Side-chain changes in a minibinder for a Tlsvirus phage protein

The surface covered by the binder consists of a long β-strand and a neighbouring patch of loops and shorter strands. It belongs to a phage protein from Tlsvirus, possibly one domain of a larger chain.

Target sequence: MILIRINSTGNEYAVPNSKYSELPVMRVVNGFPQYTSFSRHELMYMVDMGTAEIVGNASVHINISYNEVKEK

Starting 93-residue minibinder: DSIVDVLAIETRNTIRREFPDAMKKFNKGDFRRLFRAIKRELRRLLKQILRDLKEKGRSKIRFVVAVVVKDEKGERYIHRFDIEIEIVIKRNN

In silico complex, binder last:
């Protein structure tokens, strides 16, 4: 995910790298979960227009082990 | 749009990609139960995740989800997933 900052507010958002990703946009805030009204398209457009800025990235690494056992 | 939803979707997609033969045994209701179980565990861990991200810019969590699924003979099997997730935030200079 890409971290984007809106220049006027300083608010930061994590967006999927691809427009085909099913991942939602996530507002990055200290201490509180929040929802956002901004879409990935809107945030990427603001970056293209220079009213927002790419400030970093977020990555998720997942390791899974699996087994199945007959229930008695 | 929350971090729980992002992590749950990534976890589900990882399970589907890495264990396709196991997923063939799941019907739509079984998938729904699996996803709900993942989200429940992530909600339980949310405070730790947010604290870790704020303090260190990264979080590493572990949890287990299990779903009971019937096979073609009606026998019940416990499908267990031991899940480790690491989130890393990297900021530009």
């Amino acid at each position: 995910m890409i971290l984007i900052r809106i220049n006027s507010t300083g608010n930061e958002y994590a967006v999927p790298n691809s427009k085909y990703s099913e991942l939602p946009v996530m507002r990055v805030v200290n201490g509180f979960p929040q929802y956002t009204s901004f879409s990935r398209h809107e945030l990427m457009y603001m970056v293209d227009m220079g009213t927002a800025e790419i400030v970093g990235n977020a990555s998720v690494h997942i390791n899974i082990s699996y087994n199945e056992v007959k229930e008695k | 749009d929350s971090i729980v939803d992002v992590l749950a979707i990534e976890t589900r997609n990882t399970i589907r990609r890495e264990f396709p033969d196991a997923m063939k045994k799941f019907n739509k209701g079984d998938f729904r139960r699996l996803f709900r179980a993942i989200k429940r565990e992530l909600r339980r861990l949310l405070k730790q995740i947010l604290r870790d991200l704020k303090e260190k810019g990264r979080s590493k969590i572990r949890f287990v989800v299990a779903v009971v699924v019937k096979d073609e003979k009606g026998e019940r099997y416990i499908h267990r997933f031991d899940i480790e997730i690491e989130i890393v935030i990297k900021r530009n200079n």

At the outset, the binder's second strand pairs through backbone hydrogen bonds with target residues V55 to E71. Its first helix lies across the target's E22 to M26 and reaches V60, I62 and I64. All structures and binding outcomes here come from prediction, and none has been measured. Each variant is compared with the parent sequence, meaning the best design so far.

(1) For the R76K+I85E variant, predicted affinity falls sharply. Both positions lie on the pairing strand, where R76 forms a salt bridge with the target's E71 and I85 rests against its I62. The variant cannot be placed reliably, so its contacts are unknown. A carboxylate facing a hydrocarbon side chain is a plausible liability, but the two changes are not tested apart. The parent stands.

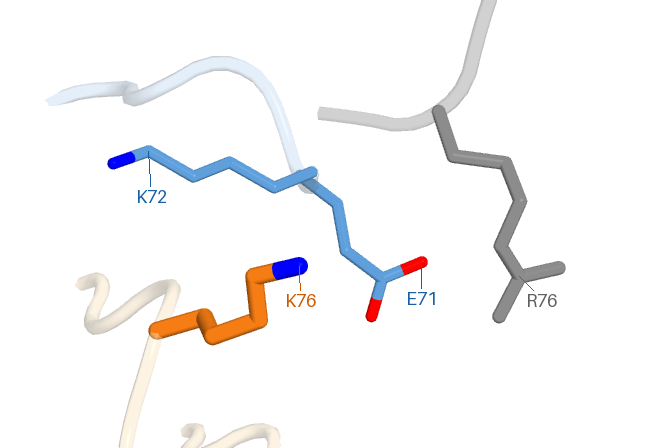
R76K near target E71 and K72, overlaid on the earlier pose, with the old side chain gray, the new one orange and target residues blue. Throughout, dashed lines are the polar contacts of just the one model drawn; the text follows the consensus of the predictions, so the two can differ.

(2) Under D1S+I3L+Y77F, predicted binding is essentially unaffected. At the binder's N-terminus, S1 grazes the target's Y35, which S2 now touches too, and residue 3 exchanges target M26 for P33. On the strand, F77 meets target E68 and K70 just as tyrosine does, suggesting that the hydroxyl is dispensable. The changes are not kept.

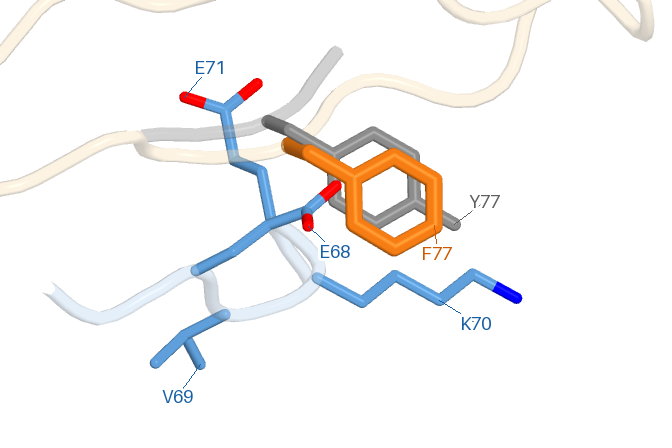
Y77F beside target residues E68 to E71.

(3) Binding after R76L+E86R is predicted to improve. L76 gives up the salt bridge with the target's E71 but retains the backbone hydrogen bond and close contact. Farther along the strand, R86 keeps its backbone bond to target H61 and now also lies against that residue. Either change could be responsible, and both enter the parent sequence.

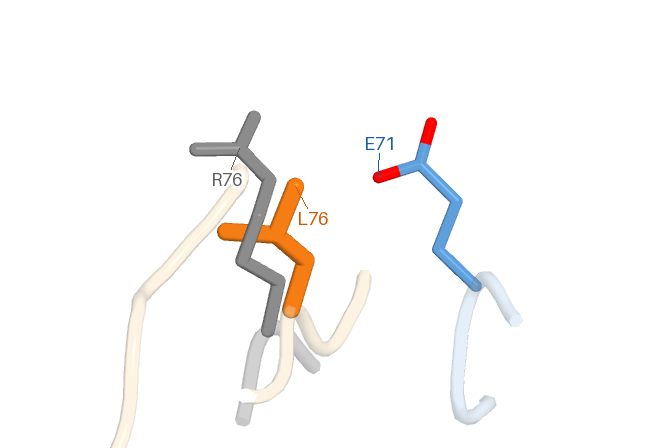
R76L beside target E71.

(4) Variant S2P is predicted to enhance affinity. At the start of the first helix, serine hydrogen-bonds to the backbone of target V25, whereas proline nestles among M26, P33, Q34 and Y35. The binder's D5 also gains a hydrogen bond to Y35. Proline suits the first turn of a helix, and its compact nonpolar ring probably fits this patch well. P2 is carried forward.

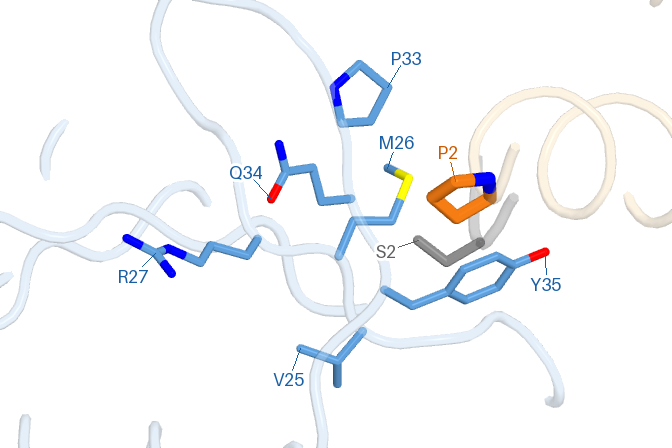
S2P among target V25, M26, P33, Q34 and Y35.

(5) For the P2L variant, computed affinity falls. Leucine still reaches the target's M26, Q34 and Y35, but it misses P33, and the bond from binder D5 to Y35 disappears. In this pose, proline's shape or rigidity seems to supply something that hydrophobicity alone does not. Proline stays.

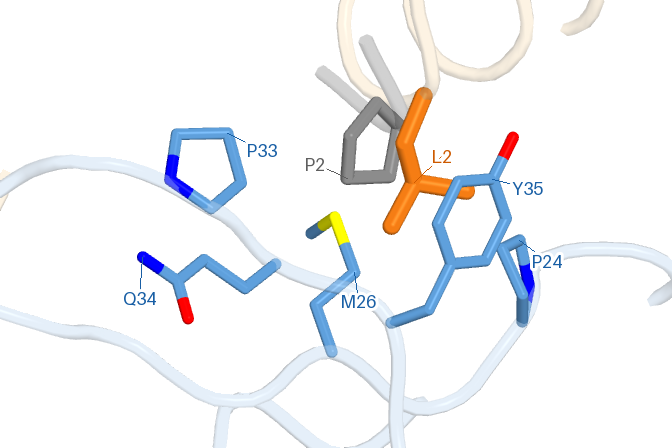
P2L near target M26, P33, Q34 and Y35.

(6) Under Y77L, modelled binding is about the same. Leucine takes over the ring's contacts with target E68 and K70, while the neighbouring binder residue E75 loses its salt bridge to K70. Neither the aromatic ring nor that exposed ion pair appears essential. The parent keeps Y77.

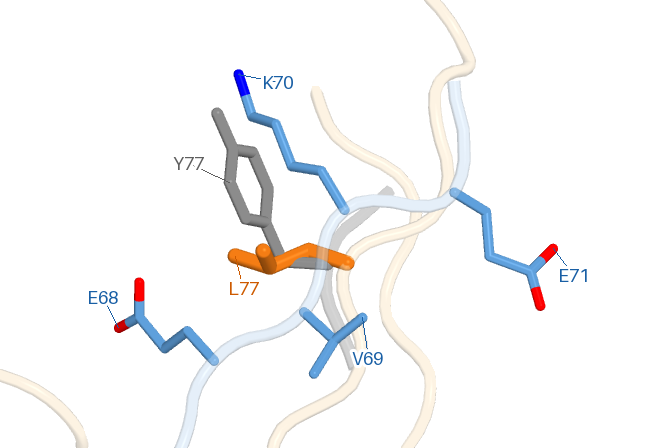
Y77L alongside target E68 and K70.

(7) Binding after I15F is predicted to be unchanged. Isoleucine in the first helix sits against the target's I64, which the larger phenylalanine only brushes. Since loosening this contact costs little, position 15 is probably peripheral. The change is set aside.

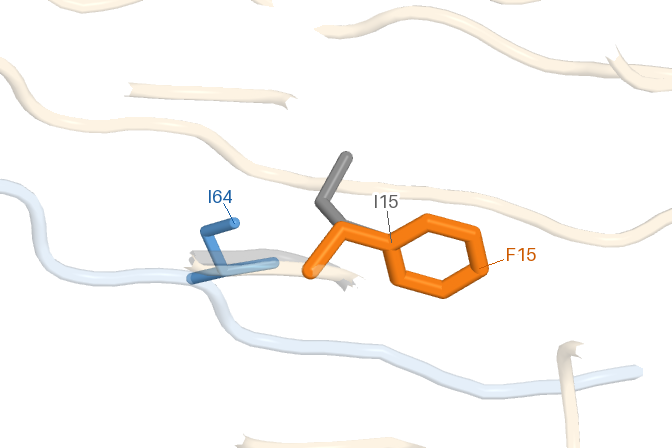
I15F near target I64.

(8) Variant F19Y is predicted to preserve affinity. In the loop after the first helix, tyrosine keeps phenylalanine's contacts with target I64 and Y66 and adds a hydrogen bond to the backbone of I64. The new bond may merely repay the cost of taking the hydroxyl out of water. F19 remains.

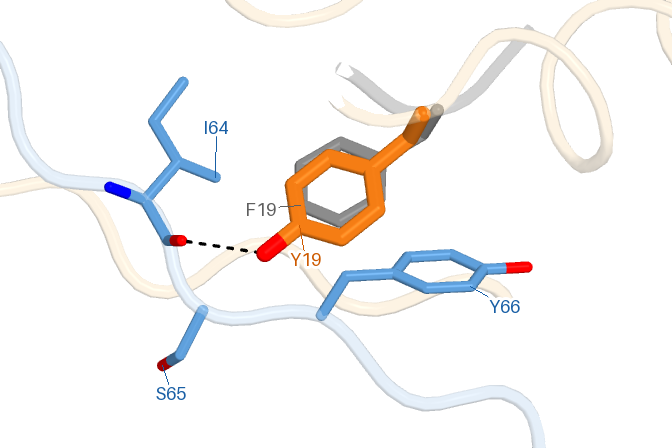
F19Y beside target I64, S65 and Y66.

(9) For the F19L variant, predicted affinity stays level. The smaller leucine retains contact with the target's Y66 but no longer reaches I64. Together with the tyrosine result, this suggests a loop position that accepts several largely nonpolar shapes. The parent is unchanged.

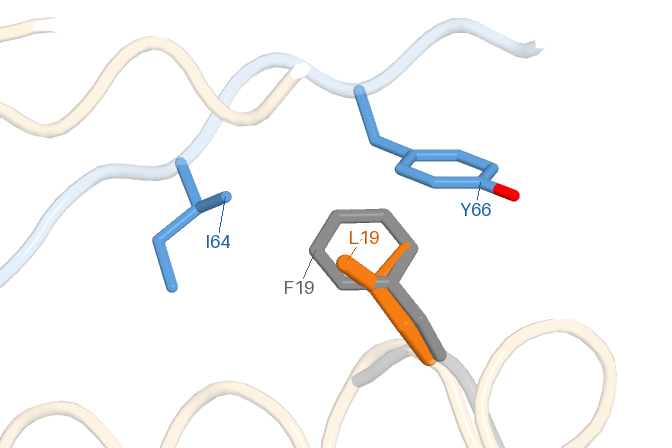
F19L near target I64 and Y66.

(10) Under L7K+K54Y+R80Q, predicted binding is much worse, and the binder shifts. In the first helix, L7 covers target V60, whereas lysine finds no lasting partner. Residue 54, in the second helix, moves from target F32 to M26, Q34 and Y35, displacing the contacts of binder P2. On the strand, Q80 keeps the backbone bond to target N67 and also touches V69.

Binder residues F31, F35 and L50 arrive at the interface without rescuing the result. Placing a charge opposite V60 may be costly, but no single change can be blamed, and all are discarded.

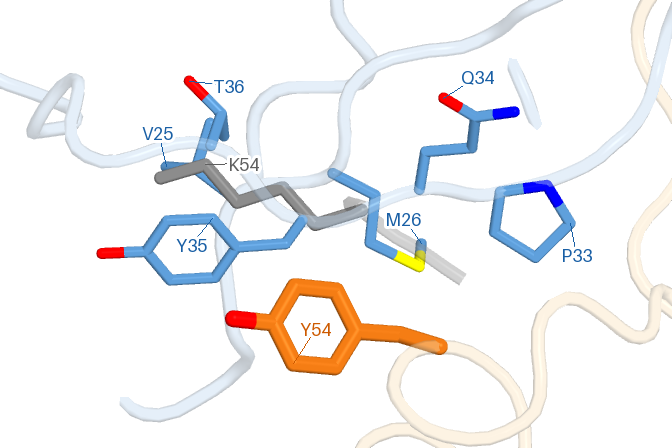
K54Y near target M26, Q34 and Y35, with the old binder overlaid on the new pose.

(11) Binding after V6Y is predicted to weaken. Valine in the first helix contacts the target's L23, P24 and M26, and tyrosine extends this reach to M1 and V60. The broader contact does not explain the loss, although a bulky ring with a polar tip may fit this nonpolar site awkwardly. V6 is retained.

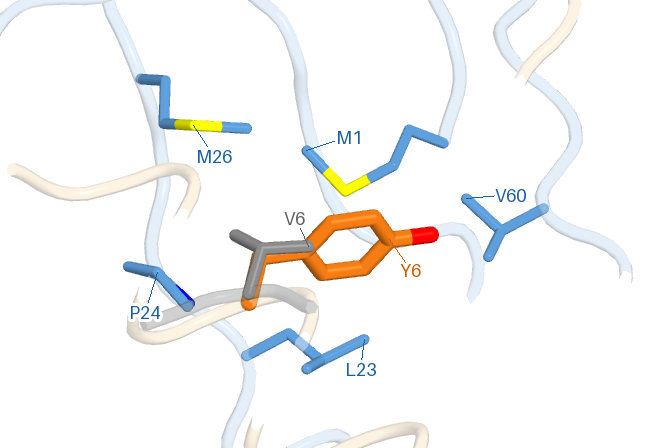
V6Y among target M1, L23, P24, M26 and V60.

(12) Variant P2Y+L76Y is predicted to lower affinity greatly. Y2 touches the target's M26 and Y35 but loses P33 and Q34, and the bond from binder D5 to Y35 again disappears. Y76 contacts target E71 much as leucine does. The visible losses resemble those of P2L, though a cost at position 76 cannot be excluded. Neither change is kept.

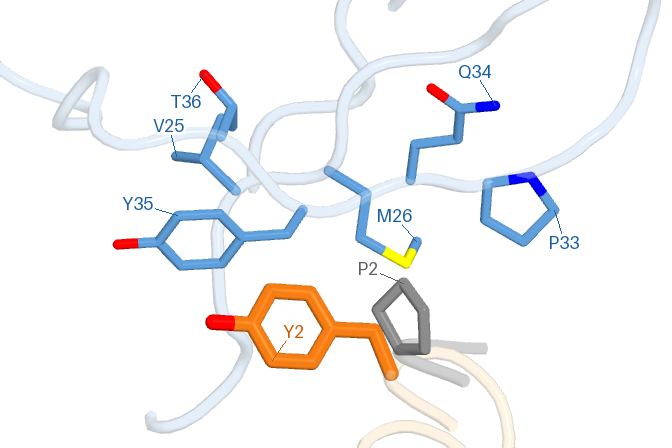
P2Y near target M26, P33, Q34 and Y35.

(13) For the P2W variant, predicted affinity rises. Tryptophan keeps none of proline's contacts and has no steady partner on the target. Instead, the binder settles into another pose, and its I3, D5 and V6 lose contacts. Binder F26, in a loop, and F31, in the second helix, now meet target Y66, while F35 meets I64.

The gain therefore seems indirect: the large indole may disfavor the old arrangement, leaving the second helix to cover the target's hydrophobic side chains. Similar contacts appear in variant 10, so they alone do not ensure a gain. W2 joins the parent sequence.

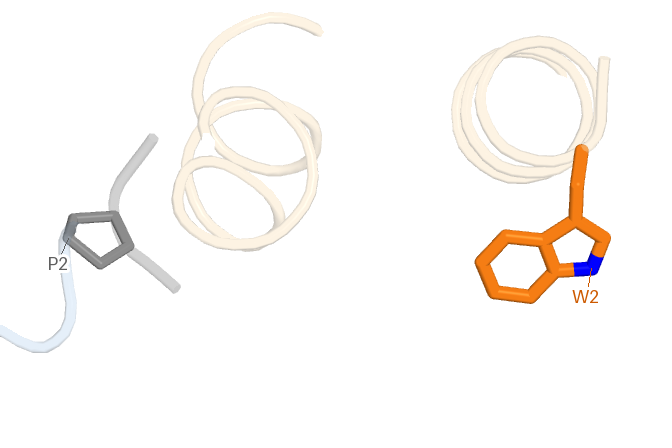
P2W with the old binder overlaid on the new pose and no target residue close enough to be drawn.

(14) Under L76R, predicted binding is far worse. Arginine restores the salt bridge with target E71, but the binder shifts back toward its first helix, and its F26, F31 and F35 lose their hold on target Y66 and I64. The local contacts do not explain this movement. The result does isolate a preference for leucine over arginine in this background, even opposite an acidic residue. L76 stays.

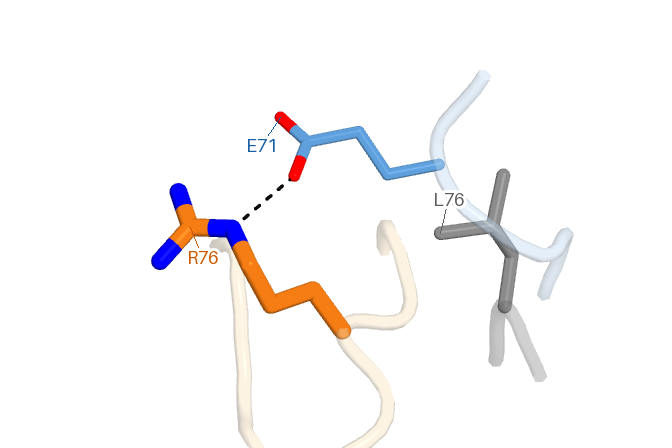
L76R beside target E71, with the old binder overlaid on the new pose.

(15) Binding after K54L+E84N is computed to be about the same. In the present pose, K54 of the second helix lies against target M26, Q34 and Y35, and leucine adds P24 and P33. On the strand, N84 preserves the backbone bond to target N63. Unless the effects cancel, neither charge seems necessary. The parent stands.

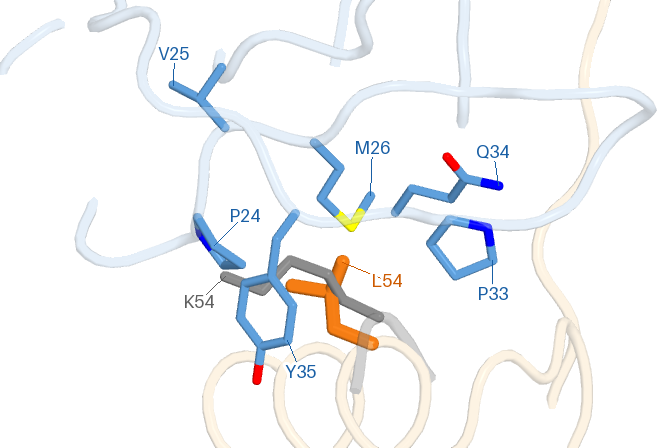
K54L among target P24, M26, P33, Q34 and Y35.

(16) Variant W2P+V88I is predicted to lower affinity. Proline returns to the target's M26, P33, Q34 and Y35, and the pose shifts, removing binder F26, F31 and F35 from their partners. On the strand, I88 keeps the backbone bond to target S59 but lacks valine's contact with H61. The reversal mirrors variant 13, which points to position 2 as the likelier cause. Both changes are dropped.

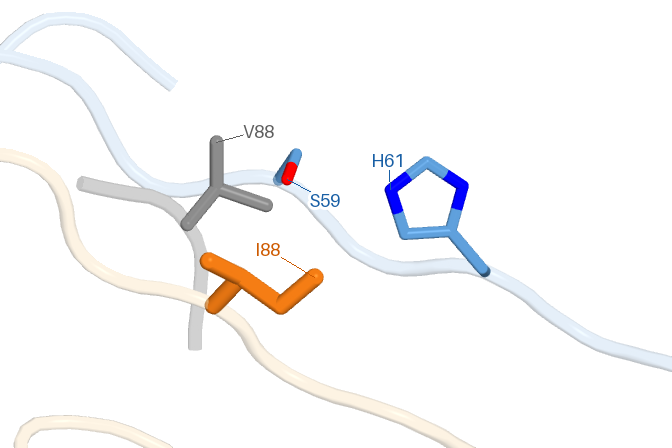
V88I near target S59 and H61, with the old binder overlaid on the new pose.

(17) For the K54R+Y77F+V88I variant, predicted affinity rises. R54 keeps lysine's contacts with target M26, Q34 and Y35 and adds a hydrogen bond to the backbone of V25, a task well suited to its long side chain and guanidinium group. F77 touches target E68 as well as K70, and I88 holds both the S59 backbone bond and the H61 contact. The arginine is an appealing explanation, but its effect is not isolated. All three changes are carried forward.

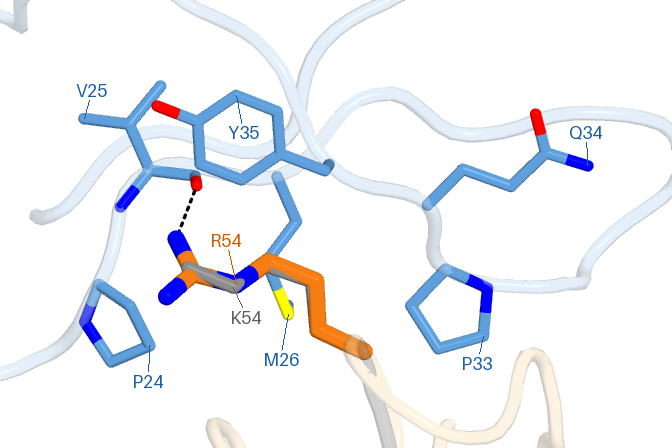
K54R near target V25, M26, Q34 and Y35.

(18) Under F35I, modelled binding is essentially unaffected. Isoleucine in the second helix maintains the contact with target I64, which binder F81 now also reaches, while binder K25 meets target E68. The site appears content with either aromatic or aliphatic cover. The parent keeps F35.

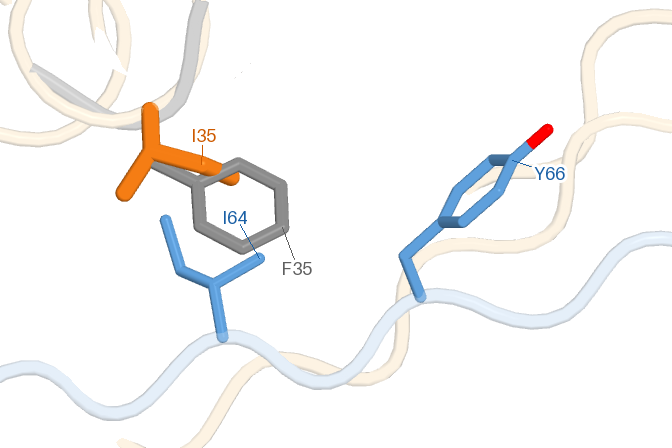
F35I near target I64 and Y66.

(19) Binding after I78L+E84D is predicted to be unchanged. Both strand residues keep their backbone bonds, L78 to target V69 and D84 to target N63, while the side-chain contact at 78 moves from E71 to V69. Main-chain pairing probably accounts for this tolerance. The changes are not adopted.

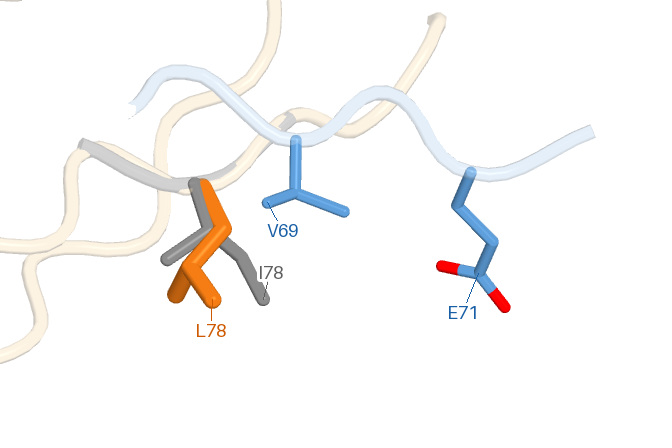
I78L beside target V69 and E71.

The best design overall is variant 17, which differs from the start by S2W+K54R+R76L+Y77F+E86R+V88I. Its interface is modelled with confidence, and its predicted binding is far better than that of the starting design.

Final sequence: DWIVDVLAIETRNTIRREFPDAMKKFNKGDFRRLFRAIKRELRRLLKQILRDLREKGRSKIRFVVAVVVKDEKGELFIHRFDIEIRIIIKRNN

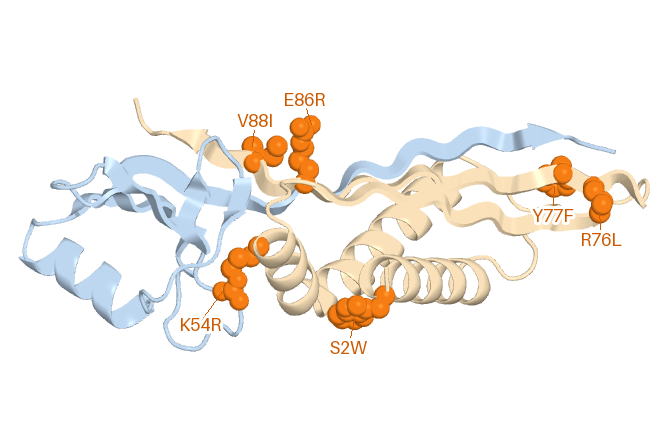
The final complex, with the target pale blue, the binder pale orange and the side chains that differ from the start shown as orange spheres.

For this target, the predictions favor a binder strand paired along V55 to E71, together with a helix covering the adjacent hydrophobic side chains. In the final design, binder positions 76 to 92 supply the pairing, with nonpolar I83 and I85 facing target I64 and I62. Binder F26, F31 and F81 surround target Y66, and F35, I38, L42, L46 and L50 run over I64, I62, V60 and the patch around L23 and M26. Most of these roles are read from the model without being tested individually.

Long basic side chains complete the site: binder R43 and R54 bond to the target backbone at V60 and V25, while K47 and R91 pair with target E22 and E12. The predictions favor leucine at binder position 76 and tryptophan at position 2, the latter apparently for the pose it promotes. Positions 35, 77, 78 and 84 tolerate the similar side chains tried.

The predictions argue against arginine at 76 and, in the first-helix pose, leucine at 2 or tyrosine at 6. Charges facing the target's V60 or I62 in place of hydrophobic residues are suspect, though tested only in combination. Above all, an added contact or salt bridge should be judged by what happens to the whole interface.